Editing a nanobody against an LprI family lysozyme inhibitor

The starting design was a 122-residue nanobody, modelled lying against a largely helical face of an LprI family lysozyme inhibitor from Agrobacterium cavarae. Every structure and binding effect described here was predicted by computer, and none was measured experimentally.

Target sequence: MQFRKHALALFIVCASYSHGSPVGAASFDCSKADLAADEKTICENRALNDQDVKMATTFDILTQLMAMGSRDALKTEQSEWLKRRQTCEADVACLTKAYDERMVKLGEAFQSINRPL

Starting nanobody: EVQLQASGGGFVQPGGSLRLSCAASGSLSSLPAVGWFRQAPGKEREFVSAIINDDSGDSYYADSVKGRFTISRDNSKNTVYLQMNSLRAEDTATYYCAPLGGYYSARDPSYWGQGTQVTVSS

Structure prediction before any mutation:
Amino acid sequence: MQFRKHALALFIVCASYSHGSPVGAASFDCSKADLAADEKTICENRALNDQDVKMATTFDILTQLMAMGSRDALKTEQSEWLKRRQTCEADVACLTKAYDERMVKLGEAFQSINRPL
Amino acid sequence: EVQLQASGGGFVQPGGSLRLSCAASGSLSSLPAVGWFRQAPGKEREFVSAIINDDSGDSYYADSVKGRFTISRDNSKNTVYLQMNSLRAEDTATYYCAPLGGYYSARDPSYWGQGTQVTVSS
Repeated sequence: MQFRKHALALFIVCASYSHGSPVGAASFDCSKADLAADEKTICENRALNDQDVKMATTFDILTQLMAMGSRDALKTEQSEWLKRRQTCEADVACLTKAYDERMVKLGEAFQSINRPL
Repeated sequence: EVQLQASGGGFVQPGGSLRLSCAASGSLSSLPAVGWFRQAPGKEREFVSAIINDDSGDSYYADSVKGRFTISRDNSKNTVYLQMNSLRAEDTATYYCAPLGGYYSARDPSYWGQGTQVTVSS
């Protein structure tokens, strides 16, 4: 004669506060399932997300202000920088340094803006 | 849609200072950035300075004005300022402020209001 005396573990699965991806990384969609390691890390780290929003906003403004030749050079530099950022993978310090360095370069680009507006 | 109006121009001697104001008709904080531009007679408009609407208020300058001009934003007064120091004759121009980024294109003149004249002459 067996007794199913199973102490039903009365535990509530506490819905822990979502670590949550920050809403709307500016340069890519954080809601996508196929994020690369660098992208996932940026979405999960508020400081990195804020750096990405600032970088993307600054880059957008520069592309609108620059003449075609300087704009094309800036876009090429951006593509090359993104490849370098990808090599950081999930390394937060590497990503932080990558954004810091990119913002220096974008800031310098304002000094070379031509006037055809 | 937010409209911007530049003011505070005038006559000043070389080496002098002037502060321009860019007053917004709507919420300044809704703009991704604000830029100052200038146009001398017979020349095309050129970029002077921009301020980004972020927590740090990052600002940028054309090479010709860096170290002499300072852009700032006061959201409580709904105004962007351009402090111009060590003015030179080549700074003589009509100065404009305009919204930048997002839906606002620097190449679309419909966002540009009246300018304010700055004249640097002895």

Numbering is sequential along each chain. The nanobody's framework residues F37, F47 and Y60 together covered target T58, L65, G107, F110 and I113, while its D63 and K66 met target Q111. In CDR2, S56 and D58 engaged target K54, and CDR3 ran along target D60 to M66. Each mutant was made from, and compared with, the best design so far, called the baseline. All edited residues belong to the nanobody.

Mutant 1. The edits were I52P in CDR2 and G101E, G102A and R107Y in CDR3. I52 had grazed target T57, T58 and I61, and G101 target D60, I61 and Q64. G102 had hydrogen-bonded to target D60, and R107 to the target backbone at Q64 and M66. The predicted effect was strongly negative. No reliable pose emerged, so the cause was unclear.

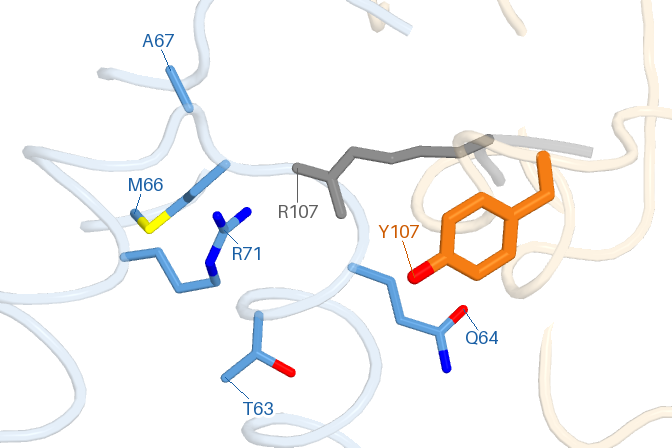
R107Y overlaid on the earlier pose near target Q64, M66 and R71, with the old side chain gray, the new one orange and target residues blue. In every panel, a dashed line is a polar contact in that particular model; some don't hold up in repeat predictions, and the text doesn't count them.

Mutant 2. D58R, L100F, S105L and R107P came together. D58 had formed a salt bridge with target K54, L100 had rested against target I61, and S105 had brushed target Q64 near R107's hydrogen bonds. This mutant was predicted to bind far worse. Its placement was uncertain, though an arginine facing a lysine could plausibly turn attraction into repulsion.

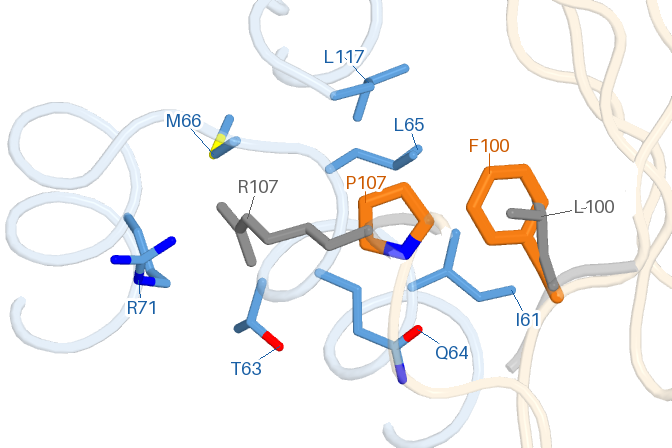
R107P and L100F overlaid on the earlier pose near target I61, Q64 and M66.

Mutant 3. P32F changed a CDR1 residue with no steady contact, I52A and Y104S shrank light contacts with the target helix, and D58T removed the charge facing target K54. The combination badly underperformed in silico. With no dependable pose, the lost salt bridge was only one suspect.

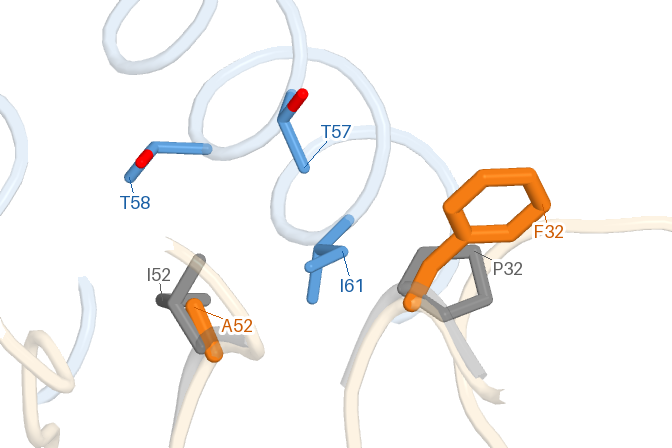
P32F and I52A overlaid on the earlier pose near target T57, T58 and I61.

Mutant 4. G102D and R107D replaced both CDR3 residues that had hydrogen-bonded to the target. Predicted binding was much worse. The pose was unresolved, but an aspartate at 102 may have been repelled by target D60.

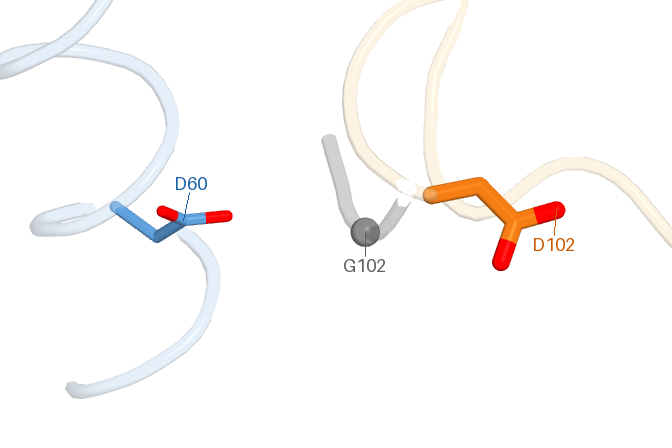
G102D overlaid on the earlier pose beside target D60.

Mutant 5. I52W enlarged the side chain grazing target T57, T58 and I61, and G102A added a methyl group beside target D60. The predicted effect was negative. W52 lay against those three residues and target K54, but the nanobody shifted, position 102 lost its hydrogen bond, and framework Y60 left target T58. Tryptophan may have been too bulky to fit without moving its neighbours.

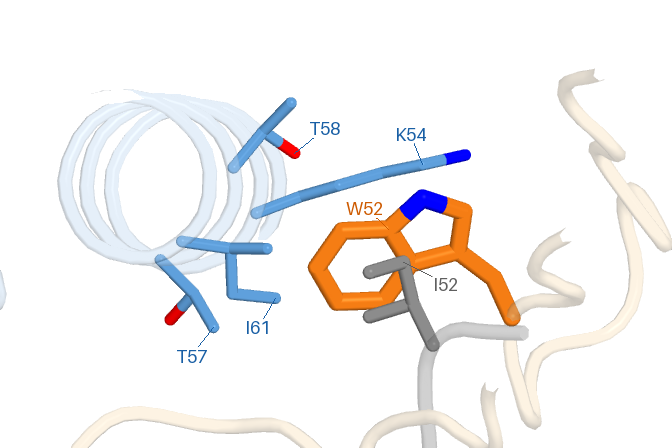
I52W among target K54, T57, T58 and I61.

Mutant 6. Y104Q and S105M altered two residues that had only skimmed target Q64. The pair underperformed in silico. The model could not place it reliably, and such faint original contacts did not explain the loss.

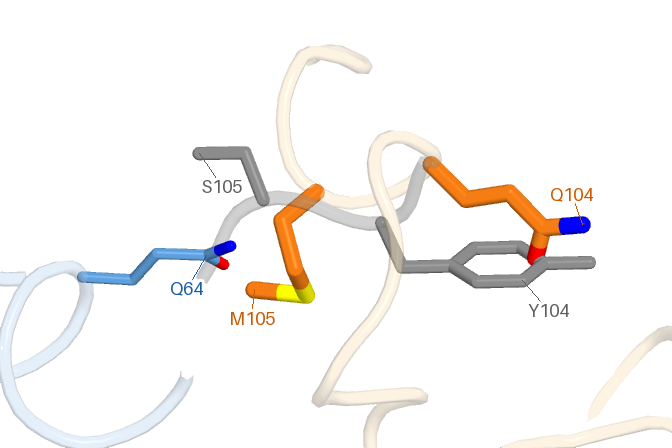
S105M and Y104Q overlaid on the earlier pose near target Q64.

Mutant 7. D58E lengthened the acid paired with target K54, and L100W enlarged the leucine on target I61. This mutant was predicted to bind worse. The salt bridge survived, and W100 contacted target I61 and Q64 and hydrogen-bonded to target D60. However, the pose moved, and the framework lost contacts with target L65, I113 and G107, which probably outweighed the local gains.

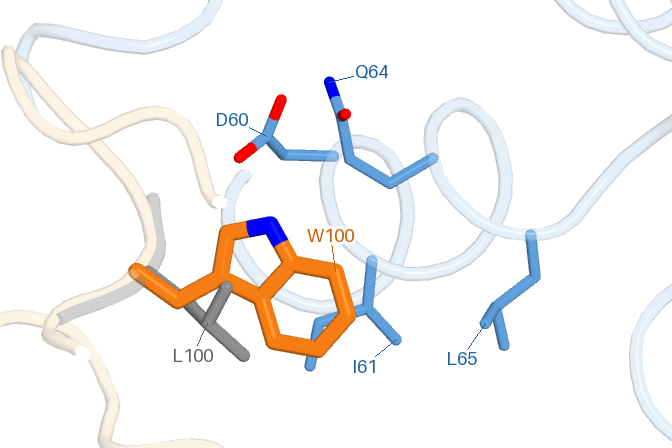
L100W near target D60, I61, Q64 and L65, with the old binder laid onto the new pose.

Mutant 8. D58Y replaced the partner of target K54, while G101Q added a side chain close to target D60, I61 and Q64. A large negative effect was predicted. No pose could be trusted, though tyrosine cannot supply the charge for a salt bridge.

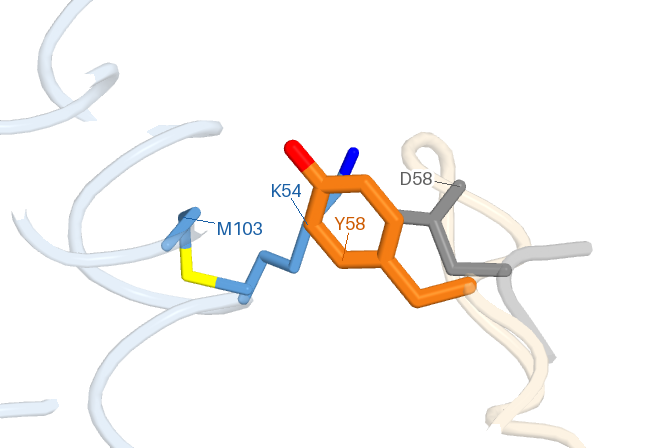
D58Y overlaid on the earlier pose near target K54 and M103.

Mutant 9. D54G and D58L removed two acids near target K54, one marginal and one salt-bridged. G101V filled out a light helix contact, and R107E reversed the charge of the residue bonded to the target backbone. In silico, the mutant underperformed severely. Its pose was indeterminate, but stripping both acids may have left the lysine poorly complemented.

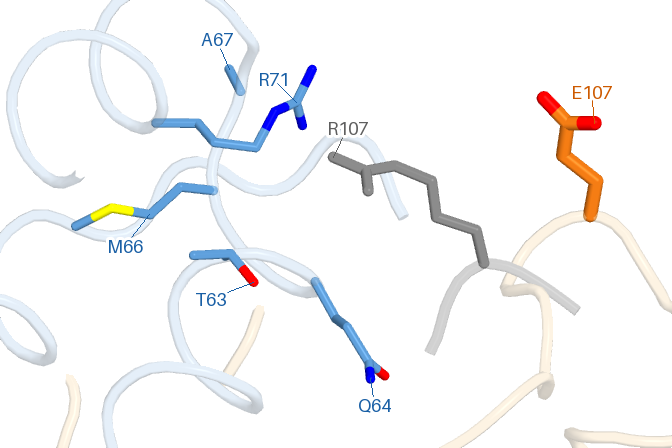
R107E overlaid on the earlier pose near target Q64, M66 and R71.

Mutant 10. P32F and P109E replaced prolines lacking steady contacts, D58T changed the partner of target K54, and A106S made a contact with target L65 polar. Binding was predicted to be far worse, and no convincing pose was found. Besides the lost charge, removing prolines may have loosened the loops.

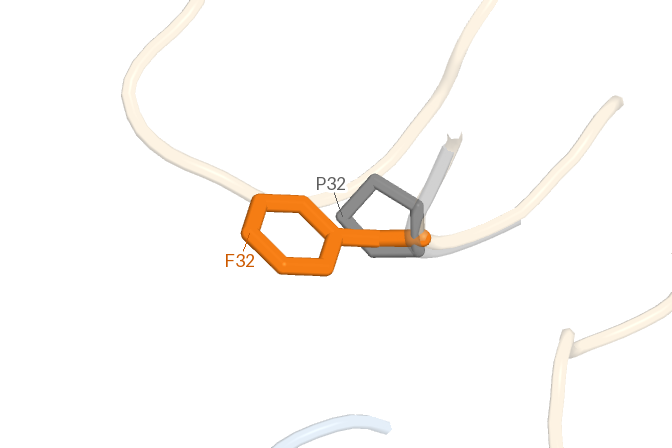
P32F overlaid on the earlier pose, with no target residue close enough to draw.

Mutant 11. I52W was joined by Y104H, S105L and A106H. The old residues had lightly met target T57, T58, I61 and Q64, with A106 against target L65. The predicted effect was sharply negative. Crowding was conceivable, but no firm pose was available to show it.

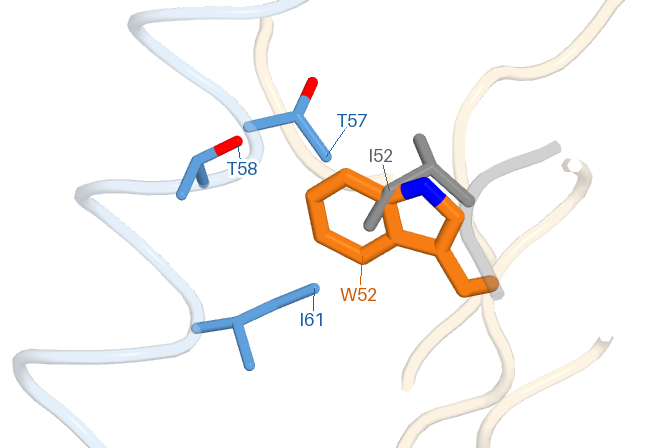
I52W near target T57, T58 and I61.

Mutant 12. L100P and R107A removed the leucine on target I61 and the arginine bonded to the target backbone. This pair underperformed by a wide margin in silico. The pose was unsettled, and either lost contacts or a proline-distorted CDR3 could have been responsible.

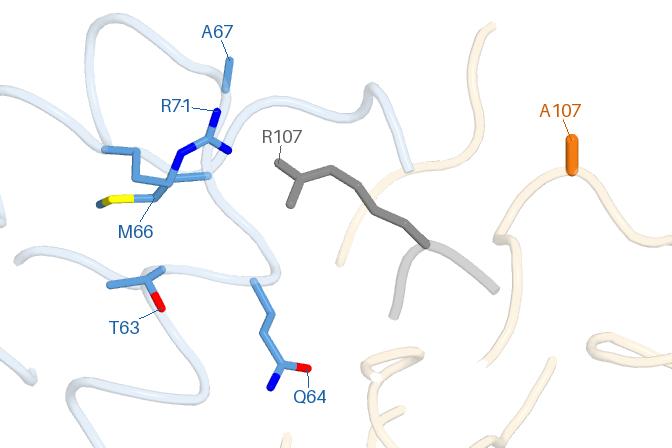
R107A overlaid on the earlier pose near target Q64, M66 and R71.

Mutant 13. I52F put an aromatic ring where isoleucine had grazed target T57, T58 and I61, and G102D replaced the glycine bonded to target D60. The mutant was predicted to bind worse and lacked a reliable pose. As in mutant 4, two acids may have been forced together.

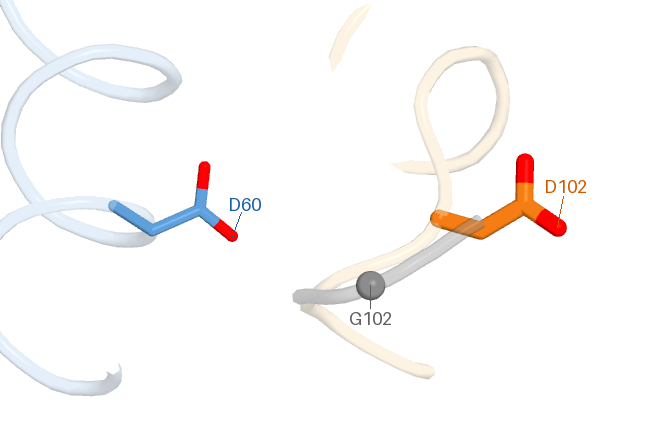
G102D overlaid on the earlier pose next to target D60.

Mutant 14. I52F was combined with G102P, Y103N and Y104G. Besides I52's light helix contacts and G102's bond to target D60, Y104 had skimmed target Q64, while Y103 had no steady partner. The predicted effect was positive, and all four edits entered the baseline. F52 nestled against target K54, T58, I61 and F110, although framework Y60 left target T58. The three new CDR3 residues made only slight contacts, without position 102's hydrogen bond. The ring probably filled space well, but mutant 13 also carried it, so the loop sequence evidently mattered too.

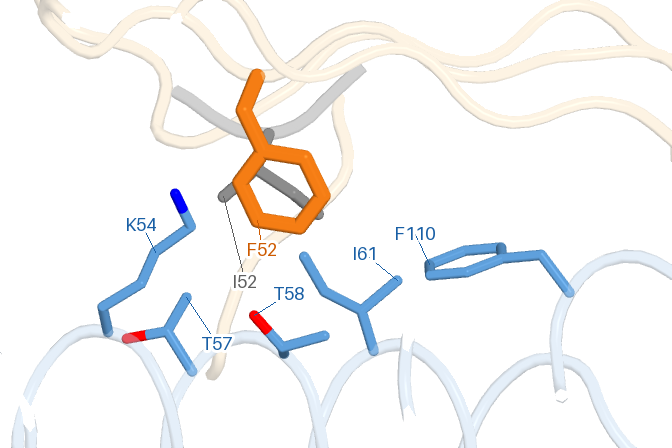
I52F among target K54, T57, T58, I61 and F110.

Mutant 15. G104A and A106Y enlarged residues that now brushed target Q64 and, for A106, target L65. The mutant underperformed the new baseline in silico. A104 had no steady contact, while Y106 met target D60 and hydrogen-bonded to target Q64. The nanobody shifted, gaining contacts with target V53, T57 and I61 but losing framework contacts with target L65, F110 and N114, apparently a poor exchange.

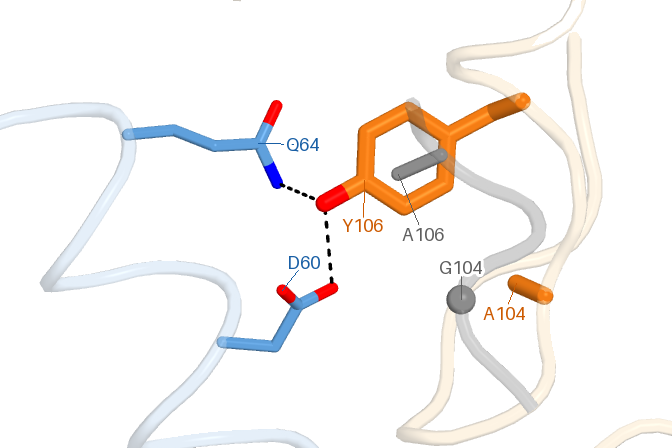
A106Y and G104A near target D60 and Q64, with the old binder laid onto the new pose.

Mutant 16. L100V shortened the contact with target I61, G104F and A106G changed residues skimming target Q64, and R107L removed an arginine now bonded to the target backbone at T63 and Q64. Much worse binding was predicted. V100 still reached target I61, but F104 and G106 had no steady partners and L107 only grazed target Q64. The pose slid as in mutant 15, suggesting that this stretch of CDR3 helped seat the framework.

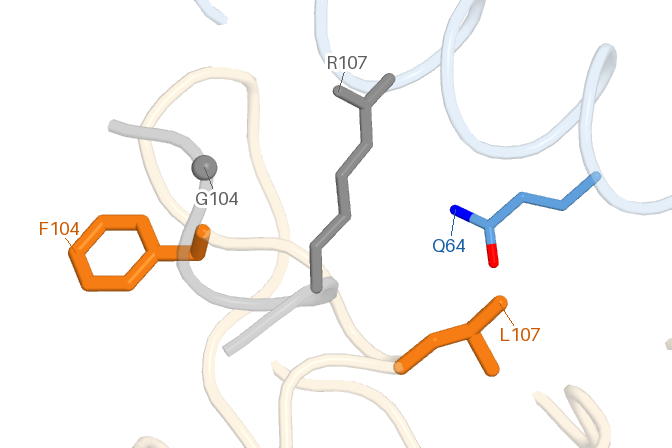
R107L and G104F near target Q64, with the old binder laid onto the new pose.

Mutant 17. D54T neutralized an acid that now formed a salt bridge with target K54, and G101I replaced a glycine whose backbone bonded to target Q64. The pair outperformed the baseline in silico, and both edits were kept. I101 retained that bond, and N103 gained a backbone hydrogen bond to target D60. T54 only brushed target K54, which also lost its contacts with nanobody F52 and S56. Isoleucine may have steadied the loop, though neither edit was tested alone.

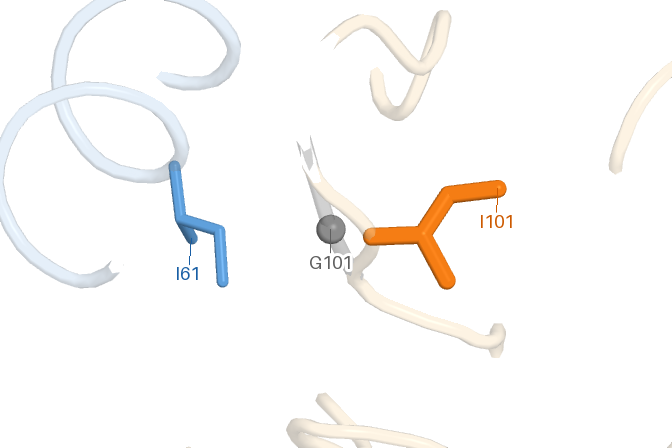
G101I beside target I61.

Mutant 18. F52Y added a hydroxyl to the ring against target T58, I61 and F110. L100W enlarged the contact with target I61, P102E put an acid near target D60, and R107Q changed a residue resting on target Q64. The predicted effect was heavily negative. The pose was unresolved, though bulk at 100 and an acid at 102 had both accompanied earlier losses.

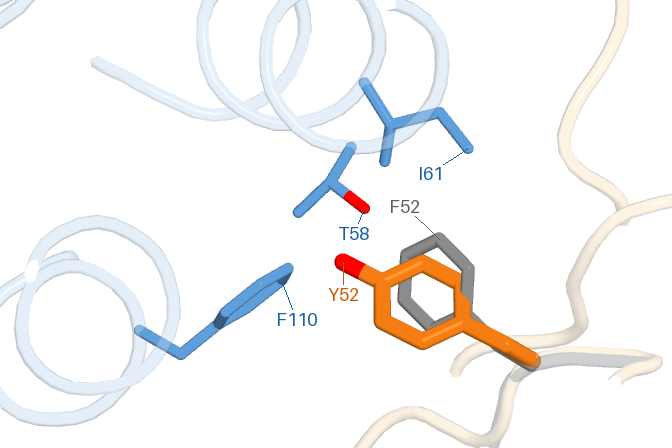
F52Y overlaid on the earlier pose near target T58, I61 and F110.

Mutant 19. F52S removed the ring from target T58, I61 and F110, and S105D charged a residue skimming target Q64. This mutant was predicted to bind far worse. D105 formed a salt bridge with target R71, but S52 merely grazed target T57. The pose shifted, making some new contacts but breaking hydrogen bonds to target Q111 and D60. The new charge pair probably could not make up for the lost hydrophobic packing.

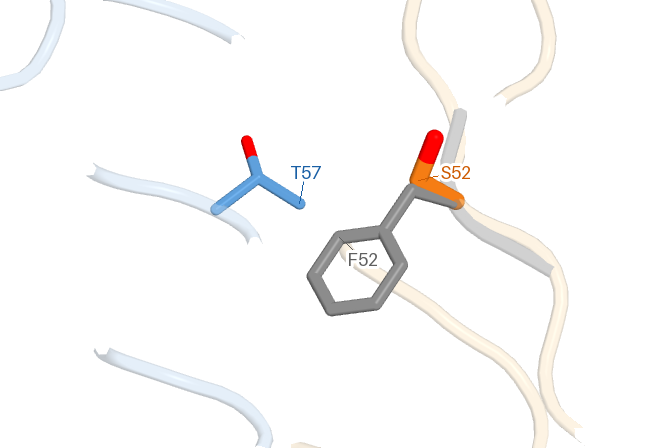
F52S near target T57, with the old binder laid onto the new pose.

The best design overall was mutant 17, carrying I52F, D54T, G101I, G102P, Y103N and Y104G. It was predicted to bind far better than the start, with moderate confidence in its interface.

Final nanobody: EVQLQASGGGFVQPGGSLRLSCAASGSLSSLPAVGWFRQAPGKEREFVSAIFNTDSGDSYYADSVKGRFTISRDNSKNTVYLQMNSLRAEDTATYYCAPLIPNGSARDPSYWGQGTQVTVSS

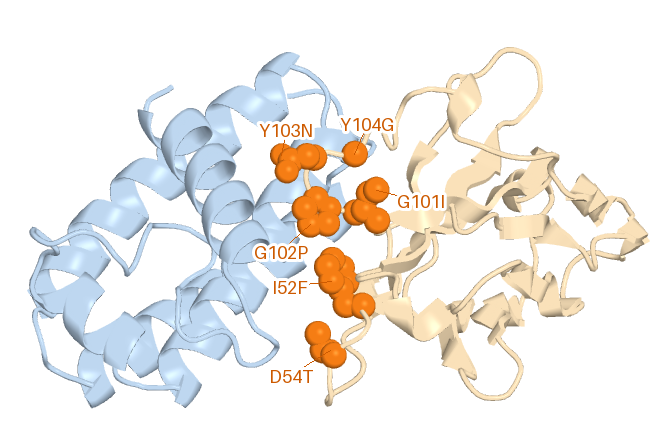
The final complex, with the target pale blue, the nanobody pale orange and side chains that differ from the start as orange spheres.

The predictions favored a hydrophobic core, with nanobody F37, F47 and Y60 covering target L65, G107, F110 and I113, F52 meeting target T58, I61 and F110, and L100 against target I61. Around that core, they favored an acid at nanobody 58 for target K54, nanobody D63 engaging target Q111 and R115, and CDR3 backbone hydrogen bonds from 101, 103 and 106 to target Q64 and D60, with R107 alongside target Q64.

Because edits always came in groups, the cautions are tentative. The predictions disfavored tryptophan or very small residues at nanobody 52, loss of the acid at 58, aromatic bulk at 100 or 106, acids at 102 and replacement of R107. Above all, they disfavored new local contacts that came at the cost of moving the framework off the target's hydrophobic patch.